Student: The target is the staphylobilin-producing heme oxygenase of Staphylococcus haemolyticus.

Its sequence is: MFVVTNRITVKKGFAEKMAPRFTKGGKIEALQGFHKIEVWKVTRDHENEDMYVNTWWETEKDFEAWTKSDAFKEAHQNRDKTSSESSPVISSEIVKATVLSTLN

The starting nanobody is: QVQLQESGGGLVQAGGSLRLSCTTSGRTDDIYDISWFRQAPGEEREFVGAIYLDLGLIDYADSVKGRFTISRDNAKNTFYLQMNSLKTEDTAVYYCAASQGFDFTGRSVYDYWGQGTQVTVSS

Predicted structure:
Amino acid sequence: MFVVTNRITVKKGFAEKMAPRFTKGGKIEALQGFHKIEVWKVTRDHENEDMYVNTWWETEKDFEAWTKSDAFKEAHQNRDKTSSESSPVISSEIVKATVLSTLN
Amino acid sequence: QVQLQESGGGLVQAGGSLRLSCTTSGRTDDIYDISWFRQAPGEEREFVGAIYLDLGLIDYADSVKGRFTISRDNAKNTFYLQMNSLKTEDTAVYYCAASQGFDFTGRSVYDYWGQGTQVTVSS
């Protein structure tokens, strides 16, 4: 099991508003090796809010295949040029991990 | 399931103004944002601006800030791009697009696109 976490810092008040956007749409659900997506709000009292968008995959190769897909490329088309000041997203960081043990 | 249709393009002299319209129909209740893009011949499609309906935000590319304004009619099915102080480099086909969500990176996924409308700015 392979886990990819996008650690997203957003402007205060936007984490709950944005969370549904990650779990609607349905296209990630059909991808090979996809298991689950969860969106977490990190429980801290900071000026900004931190969100973790977690995805579980069968293998790292399954995740990498998605990042090279036409759907992924279309989502990032031309948006990189617009680092907009009005955007609720301040920063993001992708963290990859392998599950070593689980207790159910 | 969502149809988008642009209108309002045409020929205008530099310094002039145009207002583009994007009319939405179909299953519009799941739309999170409407965005405008443009593409000049031989160039990649470029983001112009977006209205984030659920977030109450409007965003613009740096190249059009202060000259272009995005708005929405009272019926909420038509979106406008008011383009003022037009320059020859604004010449392009303008597209509206609709997003029903994010990918995991937090960026909008645009599943629905209009046919485009030509804007030509002459000197």

Tutor: All the structures and outcomes we discuss are computed predictions, and none has been tested by experiment.

Student: Numbering each chain sequentially, what does the binder's L57->V/R107->E do?

Tutor: It probably ranks worse, so the starting design remains the reference. In CDR2, L57 lies against target F14 and P88, whereas the shorter valine meets S86. In CDR3, E107 replaces a like-charge encounter with target R79 by a salt bridge to K81. That looks favorable, so the lost hydrophobic packing may be the cost, but the edits are not separated.

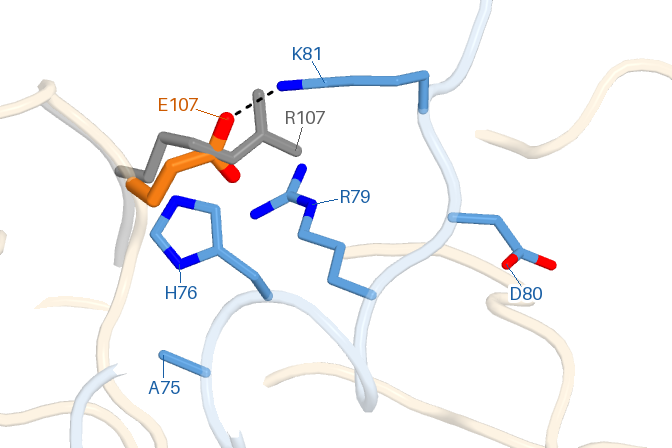
R107->E near target H76, R79 and K81, with the old side chain gray, the new one orange and target residues blue. The close-ups each come from a single predicted structure, whose polar contacts are dashed; the text counts only contacts that most of the models share.

Student: What about Y52->R?

Tutor: It is predicted to improve binding and becomes the reference. The CDR2 tyrosine only grazes target R21, while the long, positive arginine forms a salt bridge with target D80. The pose shifts, and binder Y110 gains a hydrogen bond to D80 too. These gains appear to outweigh bringing the binder's acidic D33 near that same aspartate.

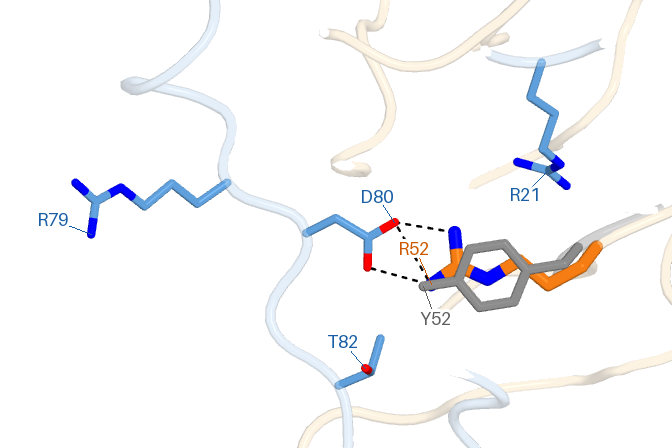
Y52->R with target R21, R79, D80 and T82.

Student: And R52->D/D54->W?

Tutor: That variant ranks far worse and is dropped. In the reference, these CDR2 residues form salt bridges with target D80 and R21, respectively. The variant has no reliable placement, so its contacts are unknown, but removing both complementary charges is a plausible cause.

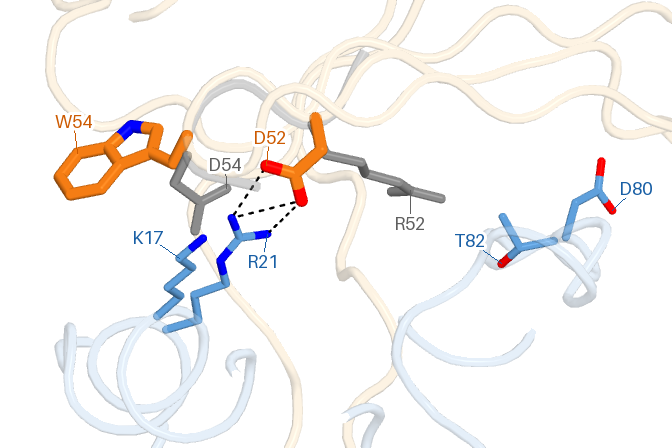
R52->D/D54->W with target K17, R21, D80 and T82.

Student: How does F104->L/G106->L fare?

Tutor: It is superior by the score, and both CDR3 edits enter the reference. L104 keeps the backbone hydrogen bond to target N6 and the packing against F63 and W66, exchanging I94 for V4 and V53. G106 hardly reaches the target, whereas leucine rests against its I8, F22 and V89. Filling that hydrophobic space is an attractive explanation, though neither edit is tested alone.

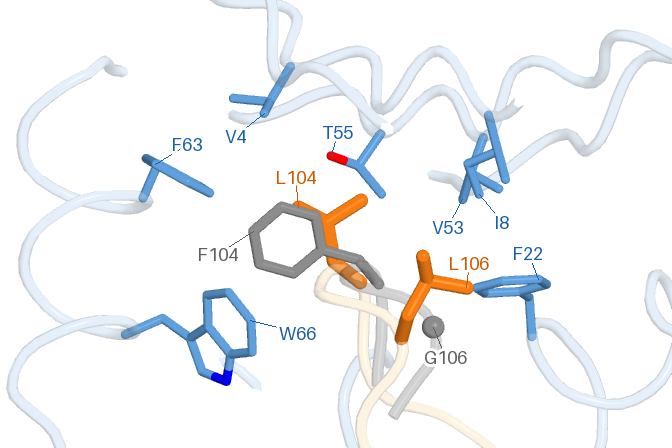
F104->L/G106->L among target V4, I8, F22, V53, F63 and W66.

Student: What happens with G56->D/Q100->T?

Tutor: The pair is predicted to be tolerated, without gain, and the reference stays. Position 56 in CDR2 has no stable target contact as either residue. In CDR3, T100 brushes target R21 and K24 as glutamine does, and also G25. Both positions seem peripheral.

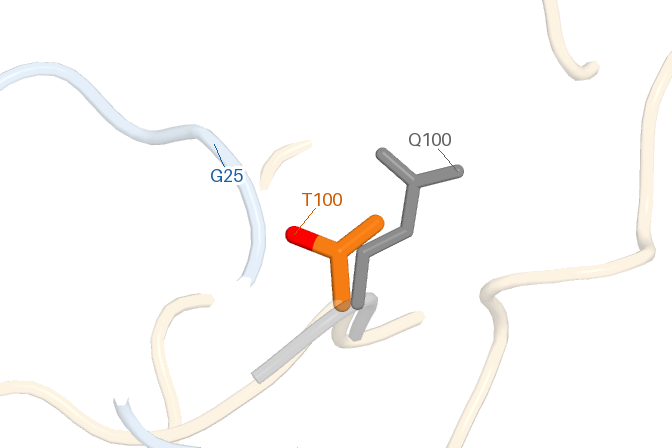
Q100->T beside target G25.

Student: And D59->N/L106->I?

Tutor: This is predicted to weaken binding, so it is set aside. In CDR2, N59 still meets target T82 and S86, with its hydrogen bond going to the S86 backbone. I106 touches the same target residues as leucine. Elsewhere, binder L104 loses target F63, and binder R107 its hydrogen bond to H76. Either the lost charge or the altered branching could matter, and the contacts do not settle which.

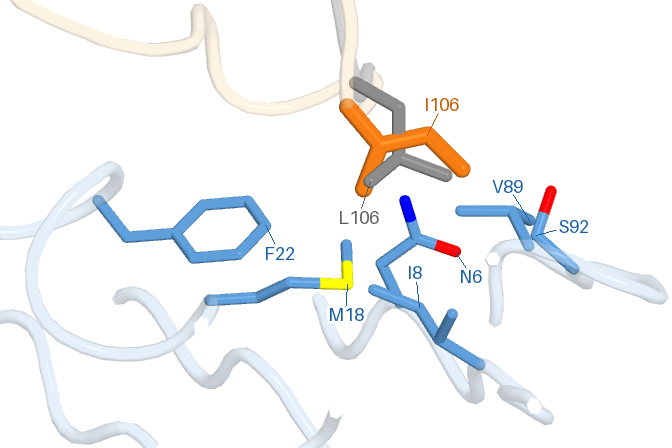
L106->I among target N6, I8, M18, F22 and V89.

Student: What does G56->D/V109->I give?

Tutor: It ranks about level with the reference, which is retained. Neither position 56 nor CDR3 position 109 holds a lasting contact with the target before or after, which fits the lack of effect.

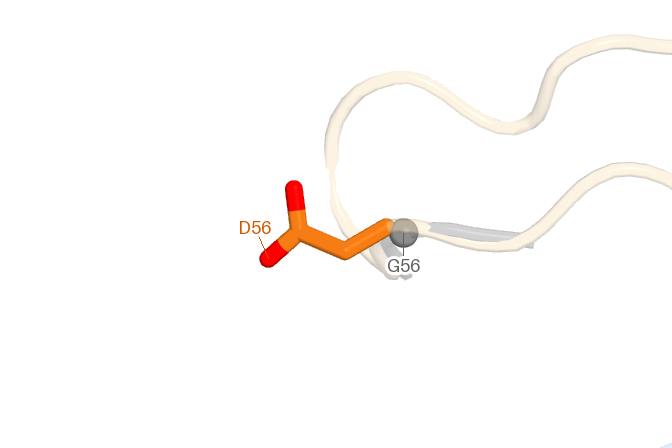
G56->D, with no target residue near enough to draw.

Student: And Q100->T by itself?

Tutor: The ranking is essentially unchanged, and so is the reference. Threonine makes a hydrogen bond to target K27 here, where glutamine only skims R21 and K24. Other contacts disappear, including the hydrogen bond from binder R107 to target H76, so a new bond need not mean a net gain.

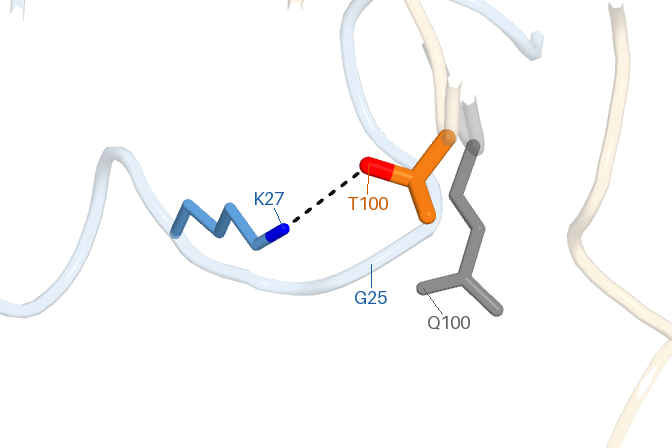
Q100->T with target G25 and K27.

Student: How about Y32->A/R52->Y?

Tutor: It is predicted to be very damaging and is not kept. In CDR1, A32 still contacts target R21 but lacks the tyrosine's packing on P20. Y52 lies against target R21 and gives up the D80 salt bridge. Undoing an earlier gain probably contributes, though the alanine's share is unknown.

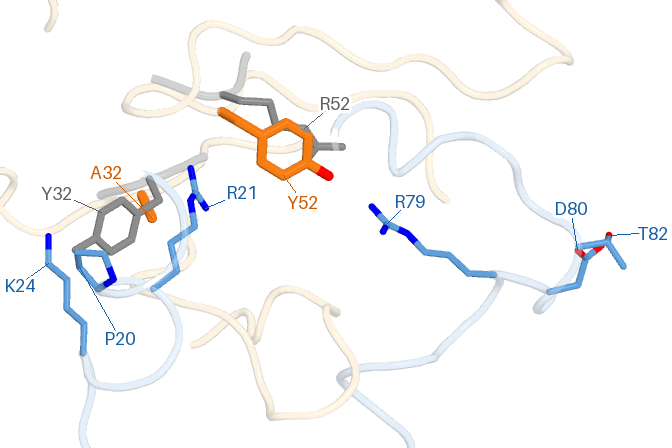
Y32->A/R52->Y with target P20, R21, K24 and D80.

Student: What does R107->G do?

Tutor: It is inferior by the score, so arginine stays. R107 packs against target H76 and hydrogen bonds to it, despite sitting near the positive R79. Glycine offers only a backbone hydrogen bond to R79. Losing the H76 contact, or loosening the loop, may cost more than relieving the repulsion saves.

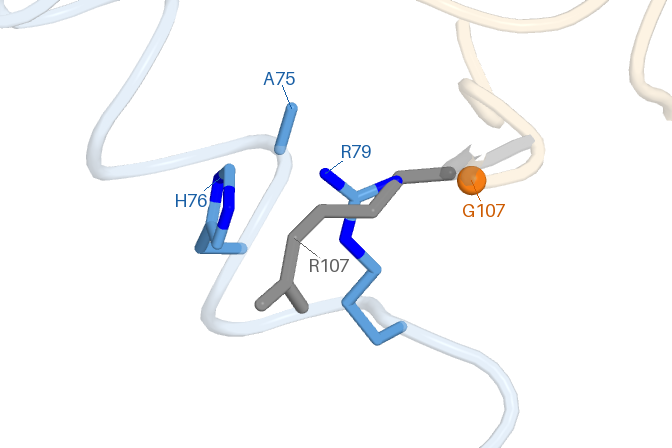
R107->G with target A75, H76 and R79.

Student: And L104->F/D111->E?

Tutor: This variant is predicted to impair binding, and the reference holds. F104 touches more of the target, adding T5, T55 and I94 while losing V53. Further along CDR3, D111 has a salt bridge to target K27, but the longer glutamate merely grazes G25. Keeping a charge does not guarantee keeping its partner, although either edit could explain the decline.

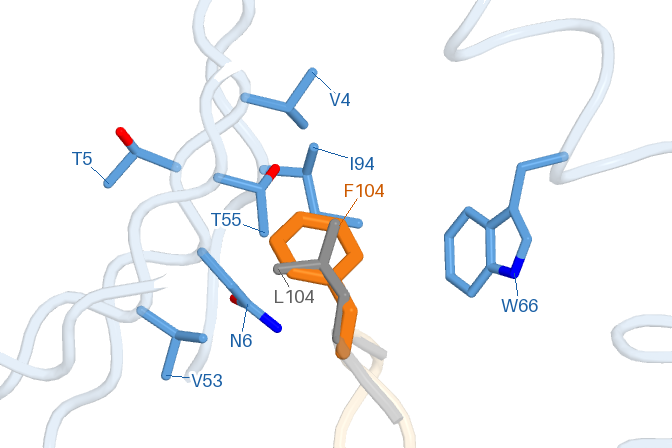
L104->F among target V4, N6, V53, T55, W66 and I94.

Student: What about L104->I/R107->F?

Tutor: It comes out about even and is not adopted. I104 retains target V4, W66 and the backbone bond to N6, trading V53 and F63 for T55. F107 loses the hydrogen bond to target H76 but packs against both H76 and R79, without charge repulsion. These seem to be workable substitutes, at least together.

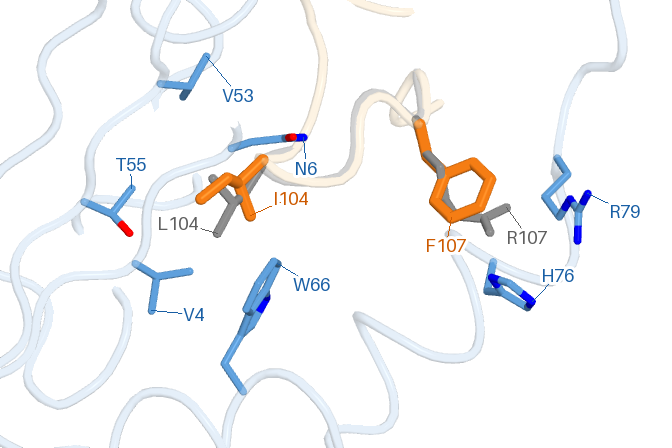
L104->I/R107->F with target V4, N6, T55, W66, H76 and R79.

Student: How does R52->H/D59->T compare?

Tutor: It ranks worse and is discarded. Histidine, shorter and mostly neutral, scarcely reaches target D80, and both the salt bridge and binder Y110's hydrogen bond to D80 vanish. T59 touches target T82 and S86 but lacks the aspartate's hydrogen bond. The thinner polar network along this target loop is a likely reason.

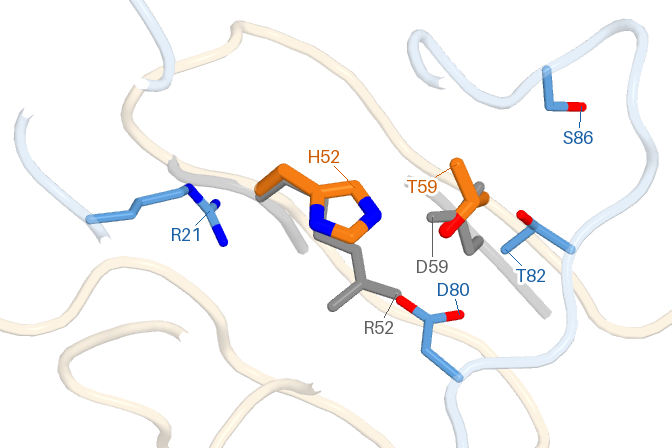
R52->H/D59->T with target R21, D80, T82 and S86.

Student: And Q100->T/S108->T?

Tutor: The pair is predicted to be slightly advantageous and becomes the reference. T100 makes only glancing contacts. In CDR3, S108 just brushes target R21 and D80, whereas T108 hydrogen bonds to D80. Since Q100->T alone is neutral, the small gain probably depends on T108, whose branched side chain may hold its hydroxyl in position.

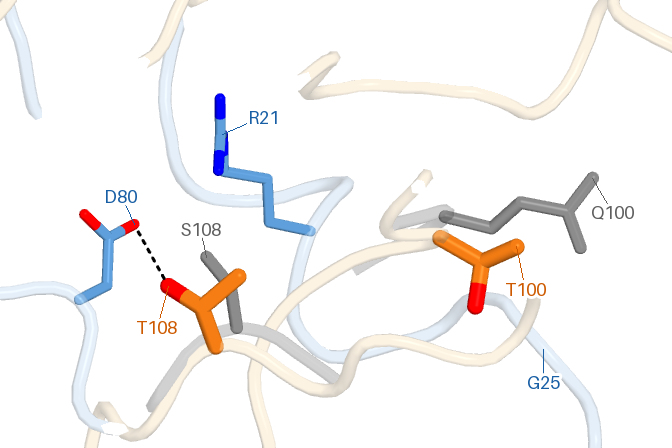
Q100->T/S108->T with target R21, G25 and D80.

Student: What comes of R52->Y/R107->N?

Tutor: It is far inferior by the score, leaving the reference in place. Y52 again forfeits the salt bridge to target D80. N107 stays against target A75 and H76 and packs on R79, but loses the H76 hydrogen bond. Position 52 is the stronger suspect, since every variant replacing its arginine ranks lower, though each carries another edit.

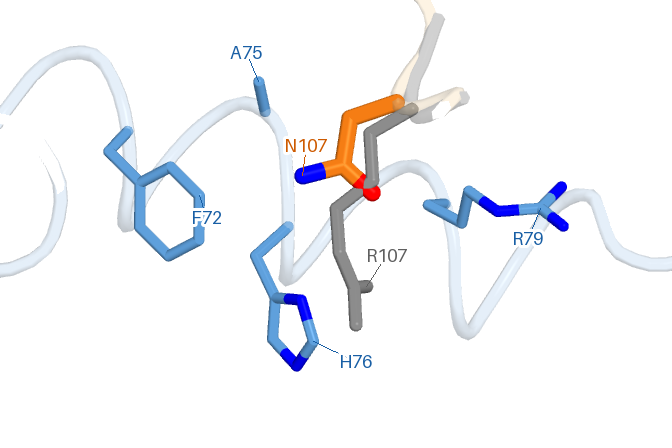
R107->N with target F72, A75, H76 and R79.

Student: And D30->W/L55->Q?

Tutor: Binding is predicted to weaken greatly, so neither edit is kept. In CDR1, W30 lies against target K24 and G25 but cannot form the aspartate's salt bridge to K24. In CDR2, L55 packs against target F14, K17, M18 and R21, while the polar glutamine finds no steady partner. Both losses could contribute.

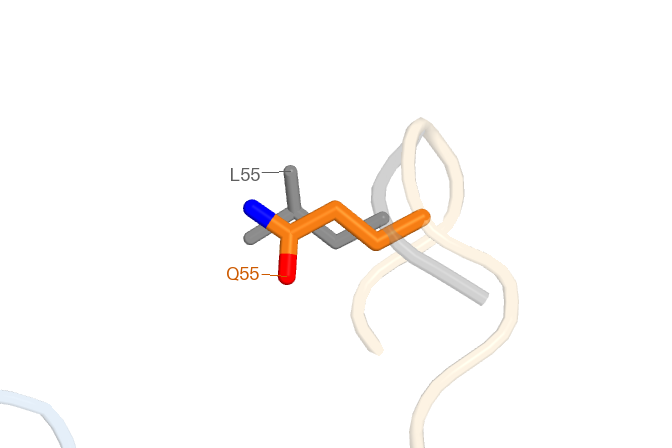
L55->Q, with the old binder overlaid on the new pose and no target residue near enough to draw.

Student: What about L55->D/F102->Q?

Tutor: It ranks far worse and is rejected. In the reference, F102 of CDR3 packs against target M18, R21 and F22, sharing a patch with binder L55, and its backbone bonds to that of R21. The variant's pose is too uncertain to read, but polar side chains presumably suit this largely greasy surface poorly.

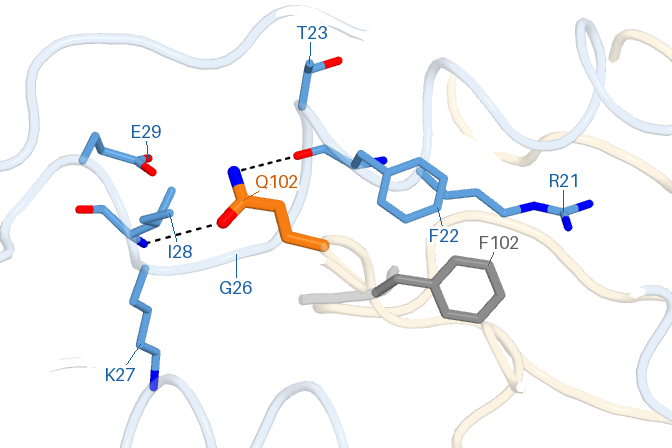
F102->Q with target R21, F22, K27 and I28.

Student: How does R107->S do?

Tutor: It is predicted to be tolerated, with no advantage, so the reference keeps arginine. Serine gives up the packing on target A75 and H76 but hydrogen bonds to H76 and R79. Set beside glycine and phenylalanine, this suggests that contact with H76 matters more here than positive charge.

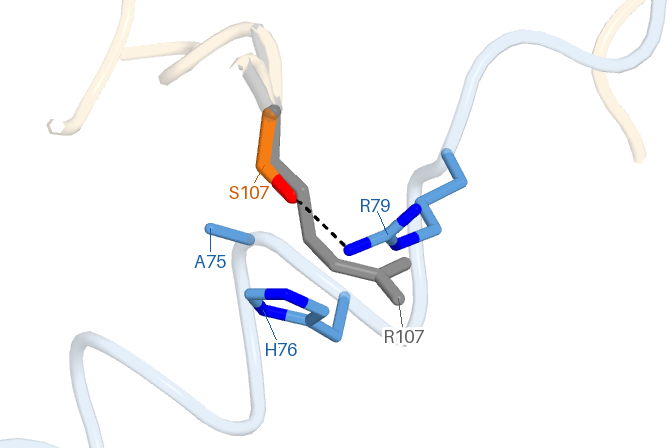
R107->S with target A75, H76 and R79.

Student: And D33->W/R107->T?

Tutor: This is predicted to impair binding severely, and the reference stands. No dependable pose emerges to show the new contacts. In the reference, D33 of CDR1 forms a salt bridge with target R21, which a bulky, neutral tryptophan cannot supply. Because position 107 accepts serine beside target H76, D33->W is the likelier cause, though it is not isolated.

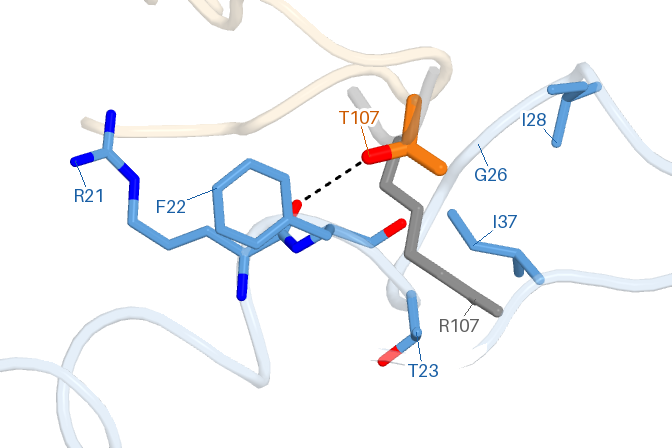
R107->T, with the old binder overlaid on the new pose near target R21, F22, I28 and I37.

Student: Which design is best overall?

Tutor: The one carrying Y52->R/Q100->T/F104->L/G106->L/S108->T. It ranks far better than the start, and its interface is predicted with moderate confidence.

Its sequence is: QVQLQESGGGLVQAGGSLRLSCTTSGRTDDIYDISWFRQAPGEEREFVGAIRLDLGLIDYADSVKGRFTISRDNAKNTFYLQMNSLKTEDTAVYYCAASTGFDLTLRTVYDYWGQGTQVTVSS

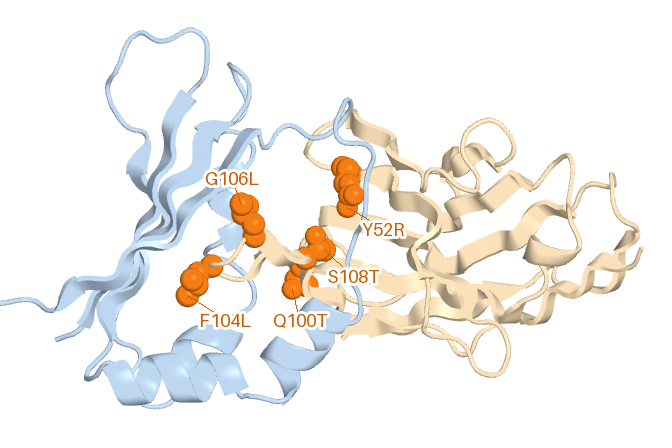
The whole final complex, with the target pale blue, the binder pale orange and side chains that differ from the start as orange spheres.

Student: So what does this target want from a binder?

Tutor: The predictions favor hydrophobic packing surrounded by matched charges. Binder L104 sits against target F63 and W66, L106 against I8, F22 and V89, and L55 and F102 around M18. Target D80 favors a long positive side chain at binder position 52, supported by hydroxyls at 108 and 110. Binder aspartates meet the target's basic residues: D33 and D54 pair with R21, D30 with K24, and D111 with K27. Much of this rests on paired edits, so individual contributions remain uncertain.

Binder positions 56, 100 and 109 tolerate the changes tried, and 107 has some latitude, though glycine is disfavored. The predictions argue against replacing R52, making 55 and 102 polar, or exchanging the salt-bridging aspartates for bulky neutral residues.